The target is a nucleotidyltransferase domain-containing protein from Gemmatimonadota: MHPAVLERIVRQIVEIAHPERIILFGSAARGEMGPHSDVDLLVVKAGDYLRRALAERIYIELDVDEAVDVVIATPEDLERYGDSFALVYYPALREGREVYRAA

The starting binder is a nanobody, numbered sequentially rather than by an antibody scheme: QVQLVESGGGLVQPGGSLRLSCAASGFTLRDYYMSWVRQAPGEGFEWVSSILPAGSIYDGDSAKGRFTTSRDDAKNTLYLQMSNLQPEDTGVYYCATAPRGGVGPEDFSWGQGTQVTVSS

Backbone model:
């Protein structure tokens, strides 16, 4: 994926969600994207919010051509469940690349 | 209203194959994370694989090279094709699902599980 495309995706998510971190994982993080590959992102945001509502807002408001999947977690979620079963963010924590961190 | 029903488990000899199914109702698979999780007797849960709403598949260490996850949107069903099964793969296999934004065990809906036993 072209770096400028990734930067545009990240900028939009930052404006929508104001996260602490964004981690790119999967084929895009490995530099192995094809024309039909998804962009998989773990969005780490602290605070009290409805994760499903935030994910839906990102899905609705994101203005890009790429297929983007976001997984939303709080820092506490990652601490409690980082090695746990059924966790879609396990690959992000092991093999992901941090593409945004708030100052 | 979310319901998941696993099937296809059974007794198989080492080196054998099984295909597990998870029939889902009450939701559309494309909007949900789907996972296979297993639990060996006396052990904790182990993540086997996940499929993300847009279709990316992620395999746990135990699944790589031997298990294939897929879904059939027309049948609203998730599959796990298992090959070269070994006694260490014995356990109850669950499918689990959460909407976008779900992250912890409490956000997931679980099936009842299907037993897989690998024994001579």
């Amino acid at each position: 994926m072209h770096p400028a495309v990734l930067e545009r995706i990240v900028r939009q998510i930052v404006e929508i969600a104001h996260p602490e971190r964004i981690i790119l994982f999967g084929s895009a993080a490995r530099g192995e994207m094809g024309p039909h590959s998804d962009v998989d992102l773990l969005v780490v945001k602290a605070g009290d919010y409805l994760r499903r509502a935030l994910a839906e807002r990102i899905y609705i408001e994101l203005d890009v051509d790429e297929a983007v999947d976001v997984v939303i977690a709080t820092p506490e979620d990652l601490e409690r469940y980082g090695d746990s079963f059924a966790l879609v963010y396990y690959p992000a924590l092991r093999e992901g690349r941090e593409v945004y961190r708030a100052a | 209203q979310v319901q998941l029903v696993e099937s296809g488990g059974g007794l198989v000899q080492p080196g054998g194959s099984l295909r597990l199914s998870c029939a889902a109702s009450g939701f559309t698979l494309r909007d949900y994370y789907m996972s296979w999780v297993r639990q060996a007797p006396g052990e904790g849960f182990e993540w086997v694989s996940s499929i993300l709403p847009a279709g990316s598949i992620y395999d746990g260490d135990s699944a790589k090279g031997r298990f294939t996850t897929s879904r059939d949107d027309a049948k609203n069903t998730l599959y796990l094709q298992m090959s070269n099964l070994q006694p260490e793969d014995t356990g109850v296999y669950y499918c689990a699902t959460a909407p976008r934004g779900g992250v912890g065990p409490e956000d997931f809906s679980w099936g009842q599980g299907t037993q897989v036993t690998v024994s001579s």

The site combines an acidic patch (Asp38, Asp40, Asp69), a largely hydrophobic surface (Val71 and Phe85 to Pro91), and a helical flank bearing Arg51, Arg52, Asp77 and Tyr81. Initially, the binder's CDR2 loop faces the acids, its framework covers target Phe85, and its CDR3 loop reaches the flank. All structures and binding outcomes here are computed, and none is measured. Each round edits the reference, meaning the best design so far.

Round 1 introduces S56D/R100G. Binder Ser56 hydrogen-bonds to target Asp38 and Asp40, while Arg100 lies against target Tyr59 and pairs with Asp69. With these edits, the binder is predicted to hold the target less firmly. No reliable pose emerges, but an aspartate facing the acids probably meets repulsion, and glycine cannot supply the arginine's salt bridge.

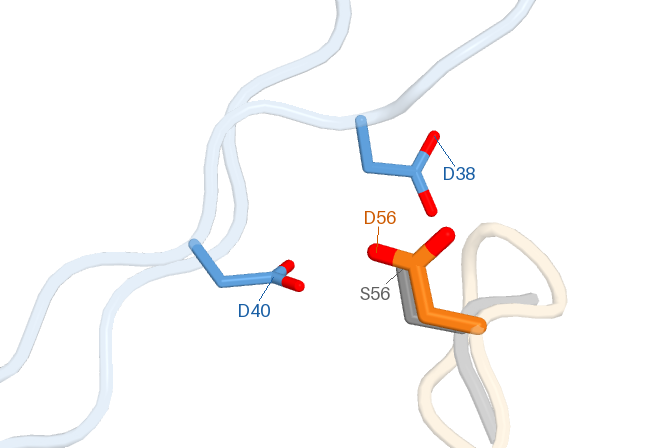
S56D is overlaid on the reference pose, with the old side chain gray, the new one orange, and target Asp38 and Asp40 blue. In every panel, a dashed line is a polar contact in that particular model; the text counts only contacts that most of the models share.

Round 2 tests G102L/G104L in CDR3, where Gly102 has no steady contact and Gly104 only grazes target Tyr81. The variant outperforms the reference in predicted binding and replaces it. Leu102 rests on target Arg51 and Arg52, and Leu104 on target Arg51, Asp77, Tyr81 and Tyr89. The pose shifts, and binder Gly101 gains a backbone hydrogen bond with target Ile72. The leucines plausibly help by covering aromatic rings and the nonpolar stems of arginines.

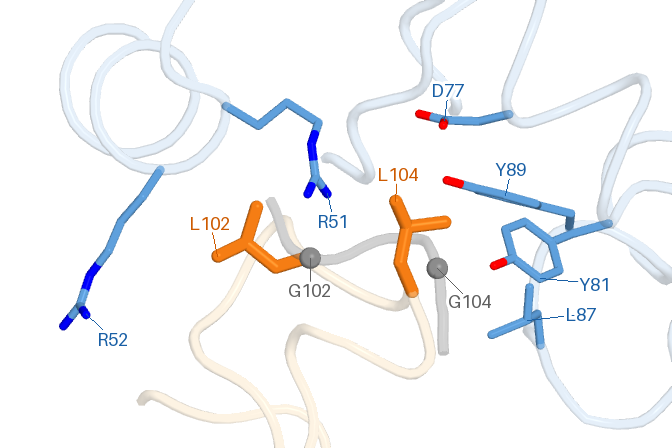
G102L/G104L is shown with target Arg51, Arg52, Asp77, Tyr81 and Tyr89.

Round 3 applies L102V/L104G to those same leucines on the target's helical flank. This binder is a weaker predicted hit than the reference. Val102 only brushes target Arg52, Gly104 scarcely reaches target Tyr81, and the backbone bond to target Ile72 disappears. The loop seems to need side-chain reach here, although the two edits cannot be separated.

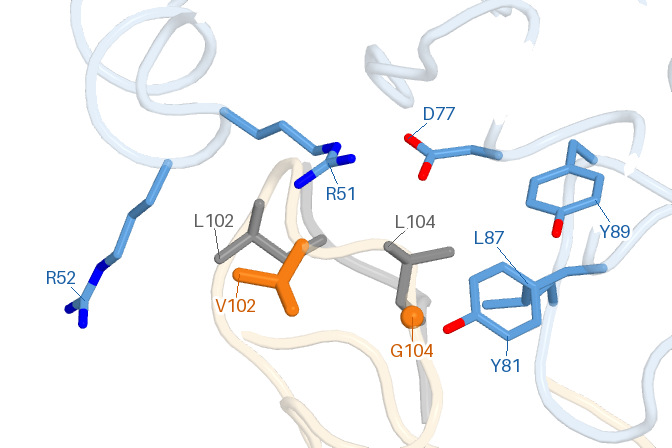
L102V/L104G is shown with target Arg51, Arg52, Asp77 and Tyr81.

Round 4 makes L52F/D107R. Leu52 in CDR2 touches target Asp69, and Asp107 in CDR3 forms a salt bridge with target Arg51. The computed verdict is a loss. Phe52 additionally reaches target Phe25, Val71 and Val88, but Arg107 finds no steady partner, and binder Glu106 also loses its bridge to target Arg51. Reversing the charge beside that arginine may cost more than any added packing returns.

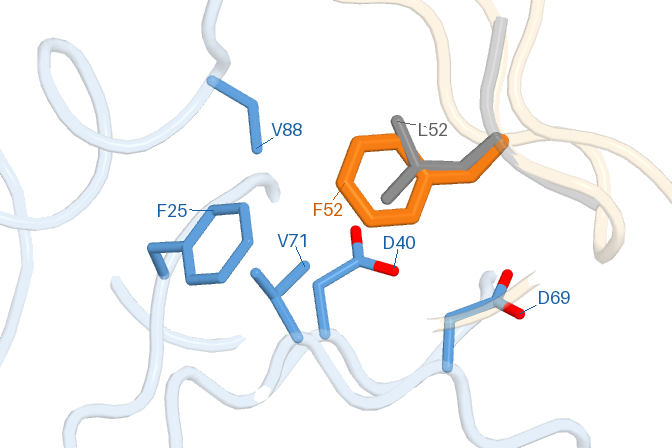
L52F is shown with target Phe25, Asp69, Val71 and Val88.

Round 5 introduces Y33A/V103I. Tyr33 in CDR1 touches target Val71 and hydrogen-bonds to the backbone of Val70, while Val103 in CDR3 contacts target Val71, Val88 and Tyr89. The variant's predicted affinity comes out ahead, making it the reference. Ala33 has no steady contact, Ile103 retains target Val71, and binder Glu106 leaves target Arg51 and settles against Tyr81. These contacts do not readily explain the gain.

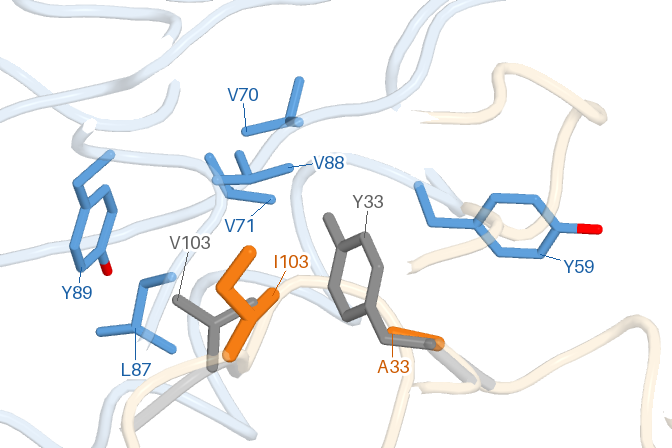
Y33A/V103I is shown with target Val70, Val71, Val88 and Tyr89.

Round 6 tests R100W/E106Y. Binder Arg100 lies against target Tyr59, and Glu106 hydrogen-bonds to target Tyr81 near the like charge of Asp77. With these edits, the binder is predicted to hold the target far less firmly. It cannot be placed with confidence, so the cause is uncertain, but two bulky rings may be more than this loop accommodates.

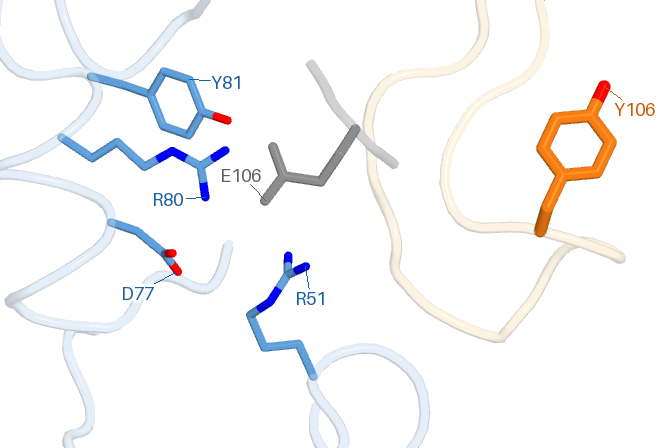
E106Y is overlaid on the reference pose near target Arg51, Asp77, Arg80 and Tyr81.

Round 7 combines T28P/A33Y/D107Y. Thr28 and Ala33 in CDR1 lack steady contacts, while binder Asp107 pairs with target Arg51. The variant outperforms the reference in modelled binding, and all three edits carry forward. Tyr107 lies against target Arg52, while Pro28 stays off the interface. The restored Tyr33 now touches target Ala86 and bonds to its backbone, a different partner from before. Both tyrosines may contribute, but neither is isolated.

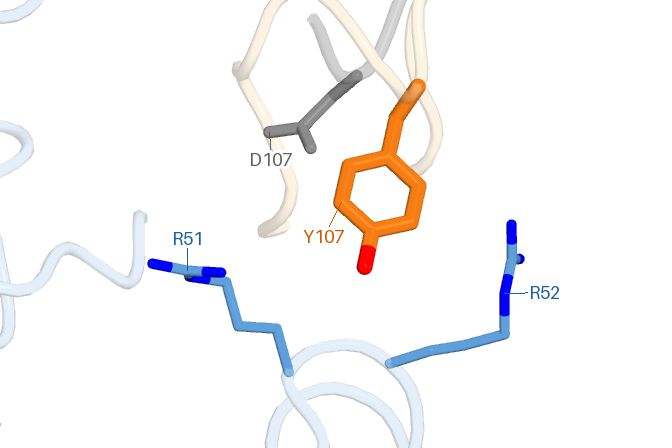
D107Y is shown with target Arg51 and Arg52.

Round 8 makes A54P/P99L/G101L. Ala54 in CDR2 touches target Asp38 and Ala67 and bonds through its backbone to Asp69. In CDR3, Pro99 grazes target Arg52, and Gly101 bonds to the backbone of target Ile72. This binder is a far weaker predicted hit, with no dependable pose. Proline lacks an amide hydrogen and leucine restricts conformations open to glycine, so both backbone bonds may be disrupted.

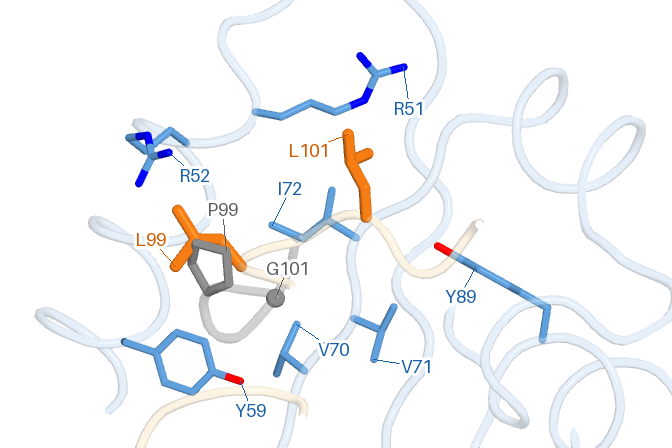
P99L/G101L is overlaid on the reference pose near target Arg52, Tyr59 and Ile72.

Round 9 introduces L52K/Y107Q. Binder Leu52 rests against target Asp40 and Asp69, and binder Tyr107 against target Arg52. The computed verdict is a large loss. Lys52 forms salt bridges with target Asp38, Asp40 and Asp69, yet the pose shifts, binder Tyr33 loses its bond to target Ala86, and Gln107 only skims target Arg51. Complementary charge may not repay the cost of stripping water from lysine and disturbing the packing.

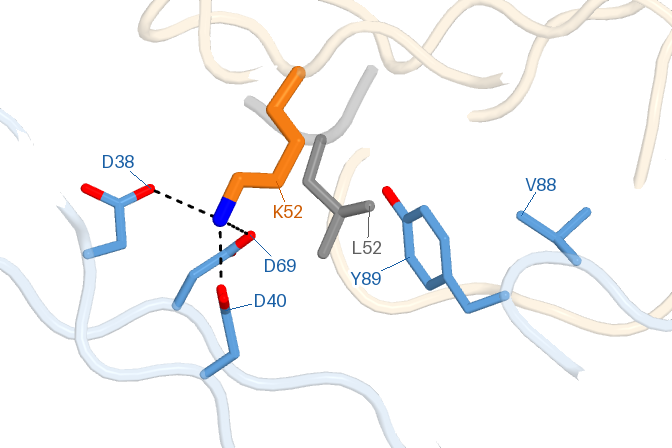
L52K is shown with target Asp38, Asp40 and Asp69.

Round 10 tests Y33F/A54G. Binder Tyr33 bonds to the backbone of target Ala86, while Ala54 contacts target Asp38, Ala67 and Asp69. Predicted affinity comes out far behind the reference, and no reliable pose is found. Only a hydroxyl and a methyl are removed, suggesting that the tyrosine's hydrogen bond, the alanine's packing and restraint of CDR2, or both matter in this pose.

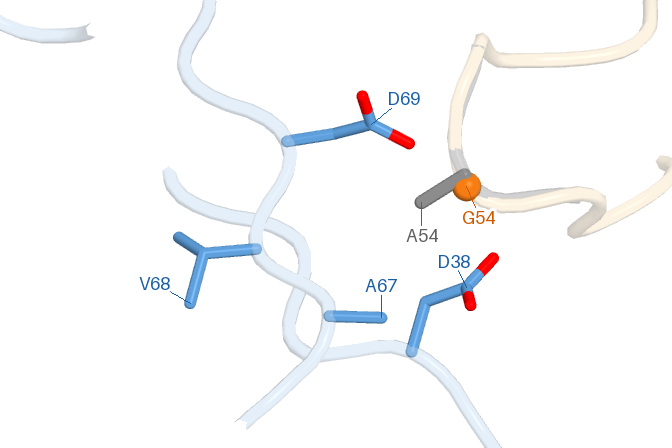
A54G is overlaid on the reference pose near target Asp38, Ala67 and Asp69.

Round 11 applies S56R/Y58L to CDR2. Ser56 hydrogen-bonds to target Asp38 and Asp40, while Tyr58 bonds to target Asp40 and covers Phe25, Gly26, Leu87 and Pro91. With these edits, the binder is expected to hold the target far less firmly. Its placement is uncertain, but both hydroxyls serving the acidic patch are gone, and arginine is perhaps too long to substitute for serine.

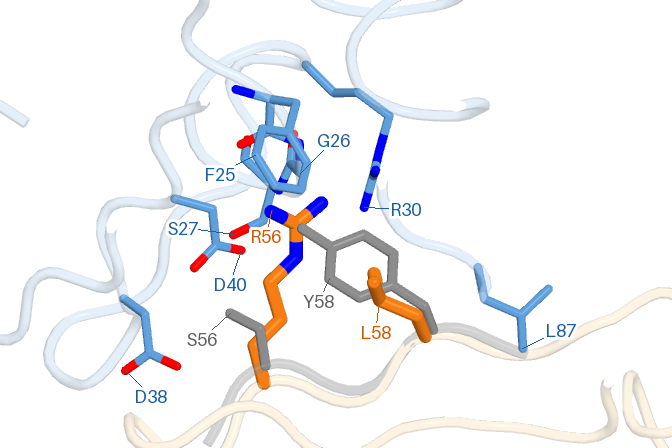
S56R/Y58L is overlaid on the reference pose near target Phe25, Gly26, Asp38, Asp40 and Leu87.

Round 12 combines L52T/I103L/L104G. Binder Leu52 touches target Asp40 and Asp69; Ile103 contacts target Val71, Val88 and Tyr89; and Leu104 covers target Arg51, Asp77 and Tyr81. The variant greatly underperforms the reference in predicted binding and has no trustworthy pose. Lost packing at position 104 would agree with round 3, though the other edits may share responsibility.

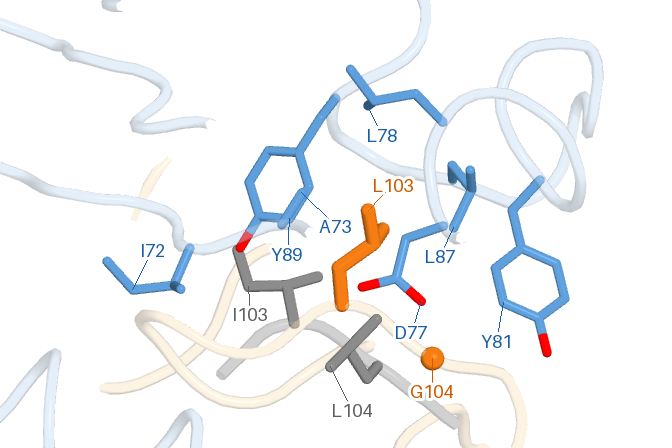
I103L/L104G is shown with target Ile72, Asp77, Tyr81 and Tyr89.

Round 13 makes A54G/L102T/L104G. Binder Ala54 sits at the acidic patch, Leu102 against target Arg51, Arg52 and Ala55, and Leu104 against target Arg51, Asp77 and Tyr81. This binder is a far weaker predicted hit. It cannot be positioned reliably, possibly because smaller side chains loosen CDR2 and CDR3 at once.

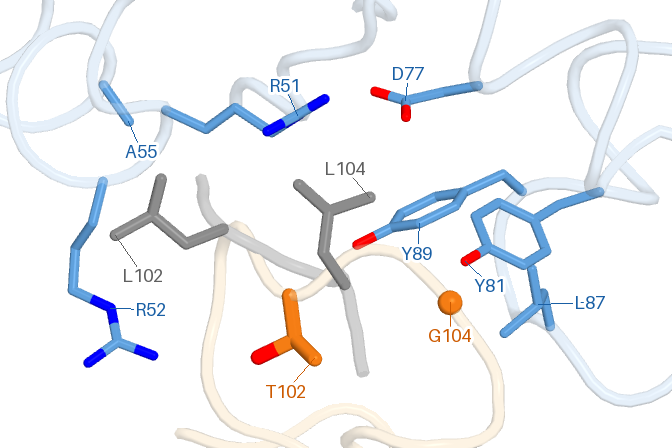
L102T/L104G is shown with target Arg51, Arg52, Ala55, Asp77 and Tyr81.

Round 14 tests L52F/L104F, replacing the binder leucines that touch target Asp40 and Asp69, and target Arg51, Asp77 and Tyr81, respectively. The computed verdict is a large loss. Phe52 exchanges target Asp40 for Val71, Phe104 misses target Tyr81, and binder Tyr33 loses its bond to target Ala86. Flat, larger rings seem to fit one or both positions less well than leucine.

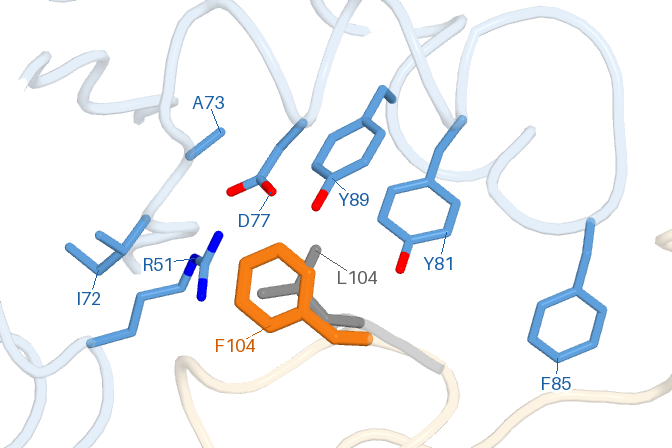
L104F is shown with target Arg51, Asp77, Tyr81 and Tyr89.

Round 15 applies L52F/L104G to the same leucines at the acidic patch and helical flank. Predicted affinity comes out far behind the reference, this time without a dependable pose. Glycine presumably leaves the flank uncovered, but Phe52 has also appeared only in losing variants, so either edit may be costly.

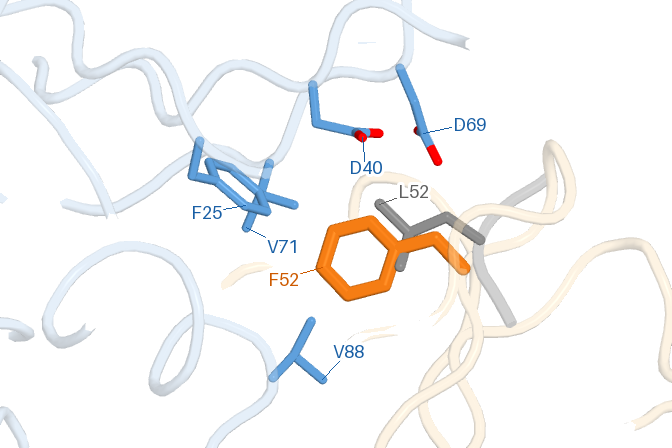
L52F is shown with target Phe25, Asp40, Asp69 and Val71.

Round 16 introduces S50V/G55E in CDR2. Ser50 lightly touches target Ala86 and Leu87, and the Gly55 backbone bonds to target Asp38. With these edits, the binder is predicted to hold the target far less firmly. Val50 presses against target Leu87, but Glu55 has no steady contact, and binder Tyr33 switches its bond from target Ala86 back to Val70. Valine may displace that tyrosine, while glutamate may be repelled by the acids.

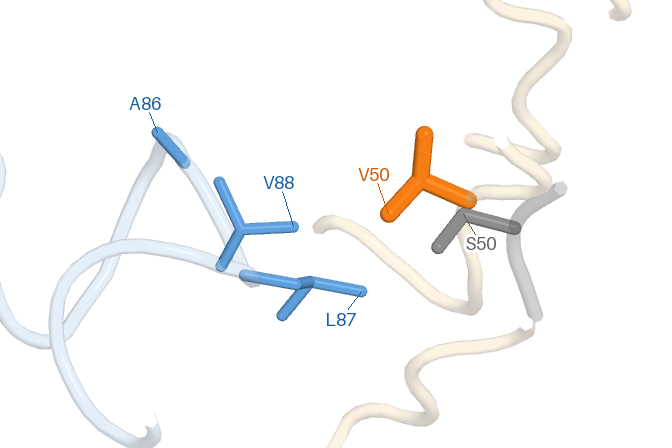
S50V is shown with target Ala86, Leu87 and Val88.

Round 17 makes the single edit M34S in CDR1, where Met34 has no steady target contact. The variant outperforms the reference in predicted binding and takes its place. Ser34 makes no steady contact either, and binder Ala54 loses touch with target Ala67. The contacts leave the gain unexplained, though an indirect adjustment of the neighbouring Tyr33 is conceivable.

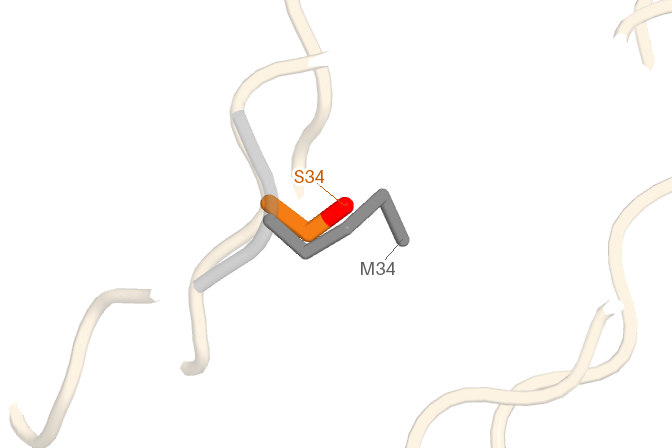
M34S is shown with no target residue near enough to draw.

Round 18 combines Y33L/D59E/Y107R. Binder Tyr33 bonds to target Ala86, Asp59 in CDR2 grazes target Leu87, and Tyr107 lies against target Arg51 and Arg52. This binder is a far weaker predicted hit. The pose shifts, Leu33 meets target Val88, and neither Glu59 nor Arg107 keeps a steady contact. Binder Ser50 also loses a bond to the backbone of target Ala86. Lost hydrogen bonds and repulsion between arginines are plausible causes.

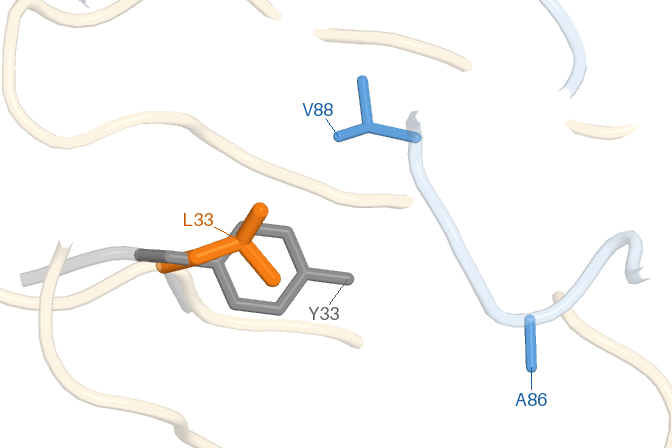
Y33L is shown with target Ala86 and Val88.

The best design is that of round 17, which carries T28P/M34S/G102L/V103I/G104L/D107Y, has a confidently modelled interface, and is predicted to bind far better than the start: QVQLVESGGGLVQPGGSLRLSCAASGFPLRDYYSSWVRQAPGEGFEWVSSILPAGSIYDGDSAKGRFTTSRDDAKNTLYLQMSNLQPEDTGVYYCATAPRGLILPEYFSWGQGTQVTVSS

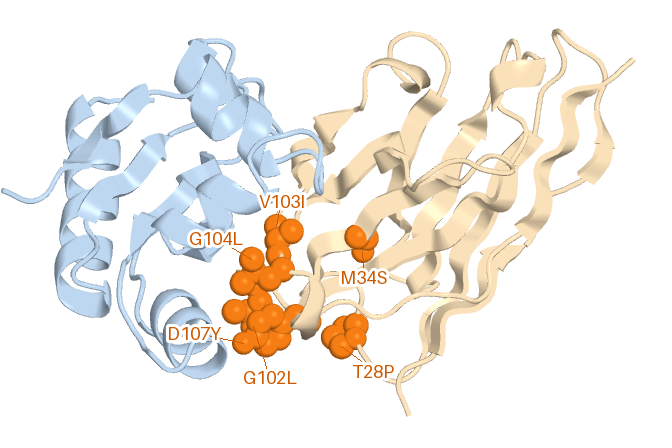
The final complex shows the target in pale blue and the binder in pale orange, with side chains that differ from the start as orange spheres.

Against this target, the predictions favor a CDR3 with medium-sized aliphatic side chains: Leu102 and Leu104 on the helical flank, and Ile103 against target Val71, Val88 and Tyr89. Binder Gly101 pairs its backbone with target Ile72, and Tyr107 covers target Arg51 and Arg52. At the acidic patch they favor a neutral CDR2, with Leu52 and Ala54 for close packing and the hydroxyls of Ser56 and Tyr58 for hydrogen bonds. Binder Tyr33 and Ser50 bond to the backbone of target Ala86, while binder Trp47, Pro105 and Phe108 surround target Phe85. Away from the interface, serine is preferred to methionine at binder position 34.

The predictions disfavor binders with acids at 55 or 56, basic residues at 52 or 56, arginine at 107, phenylalanine at 52 or 104, or shortened side chains at 102 and 104. They also disfavor replacing Arg100, Ala54 or Gly101, or exchanging Tyr33 for a nonpolar residue once it bonds to target Ala86. Because these edits come in combinations, each caution is an inference, but together they point to close fit and preserved hydrogen bonds over added charge or sheer bulk.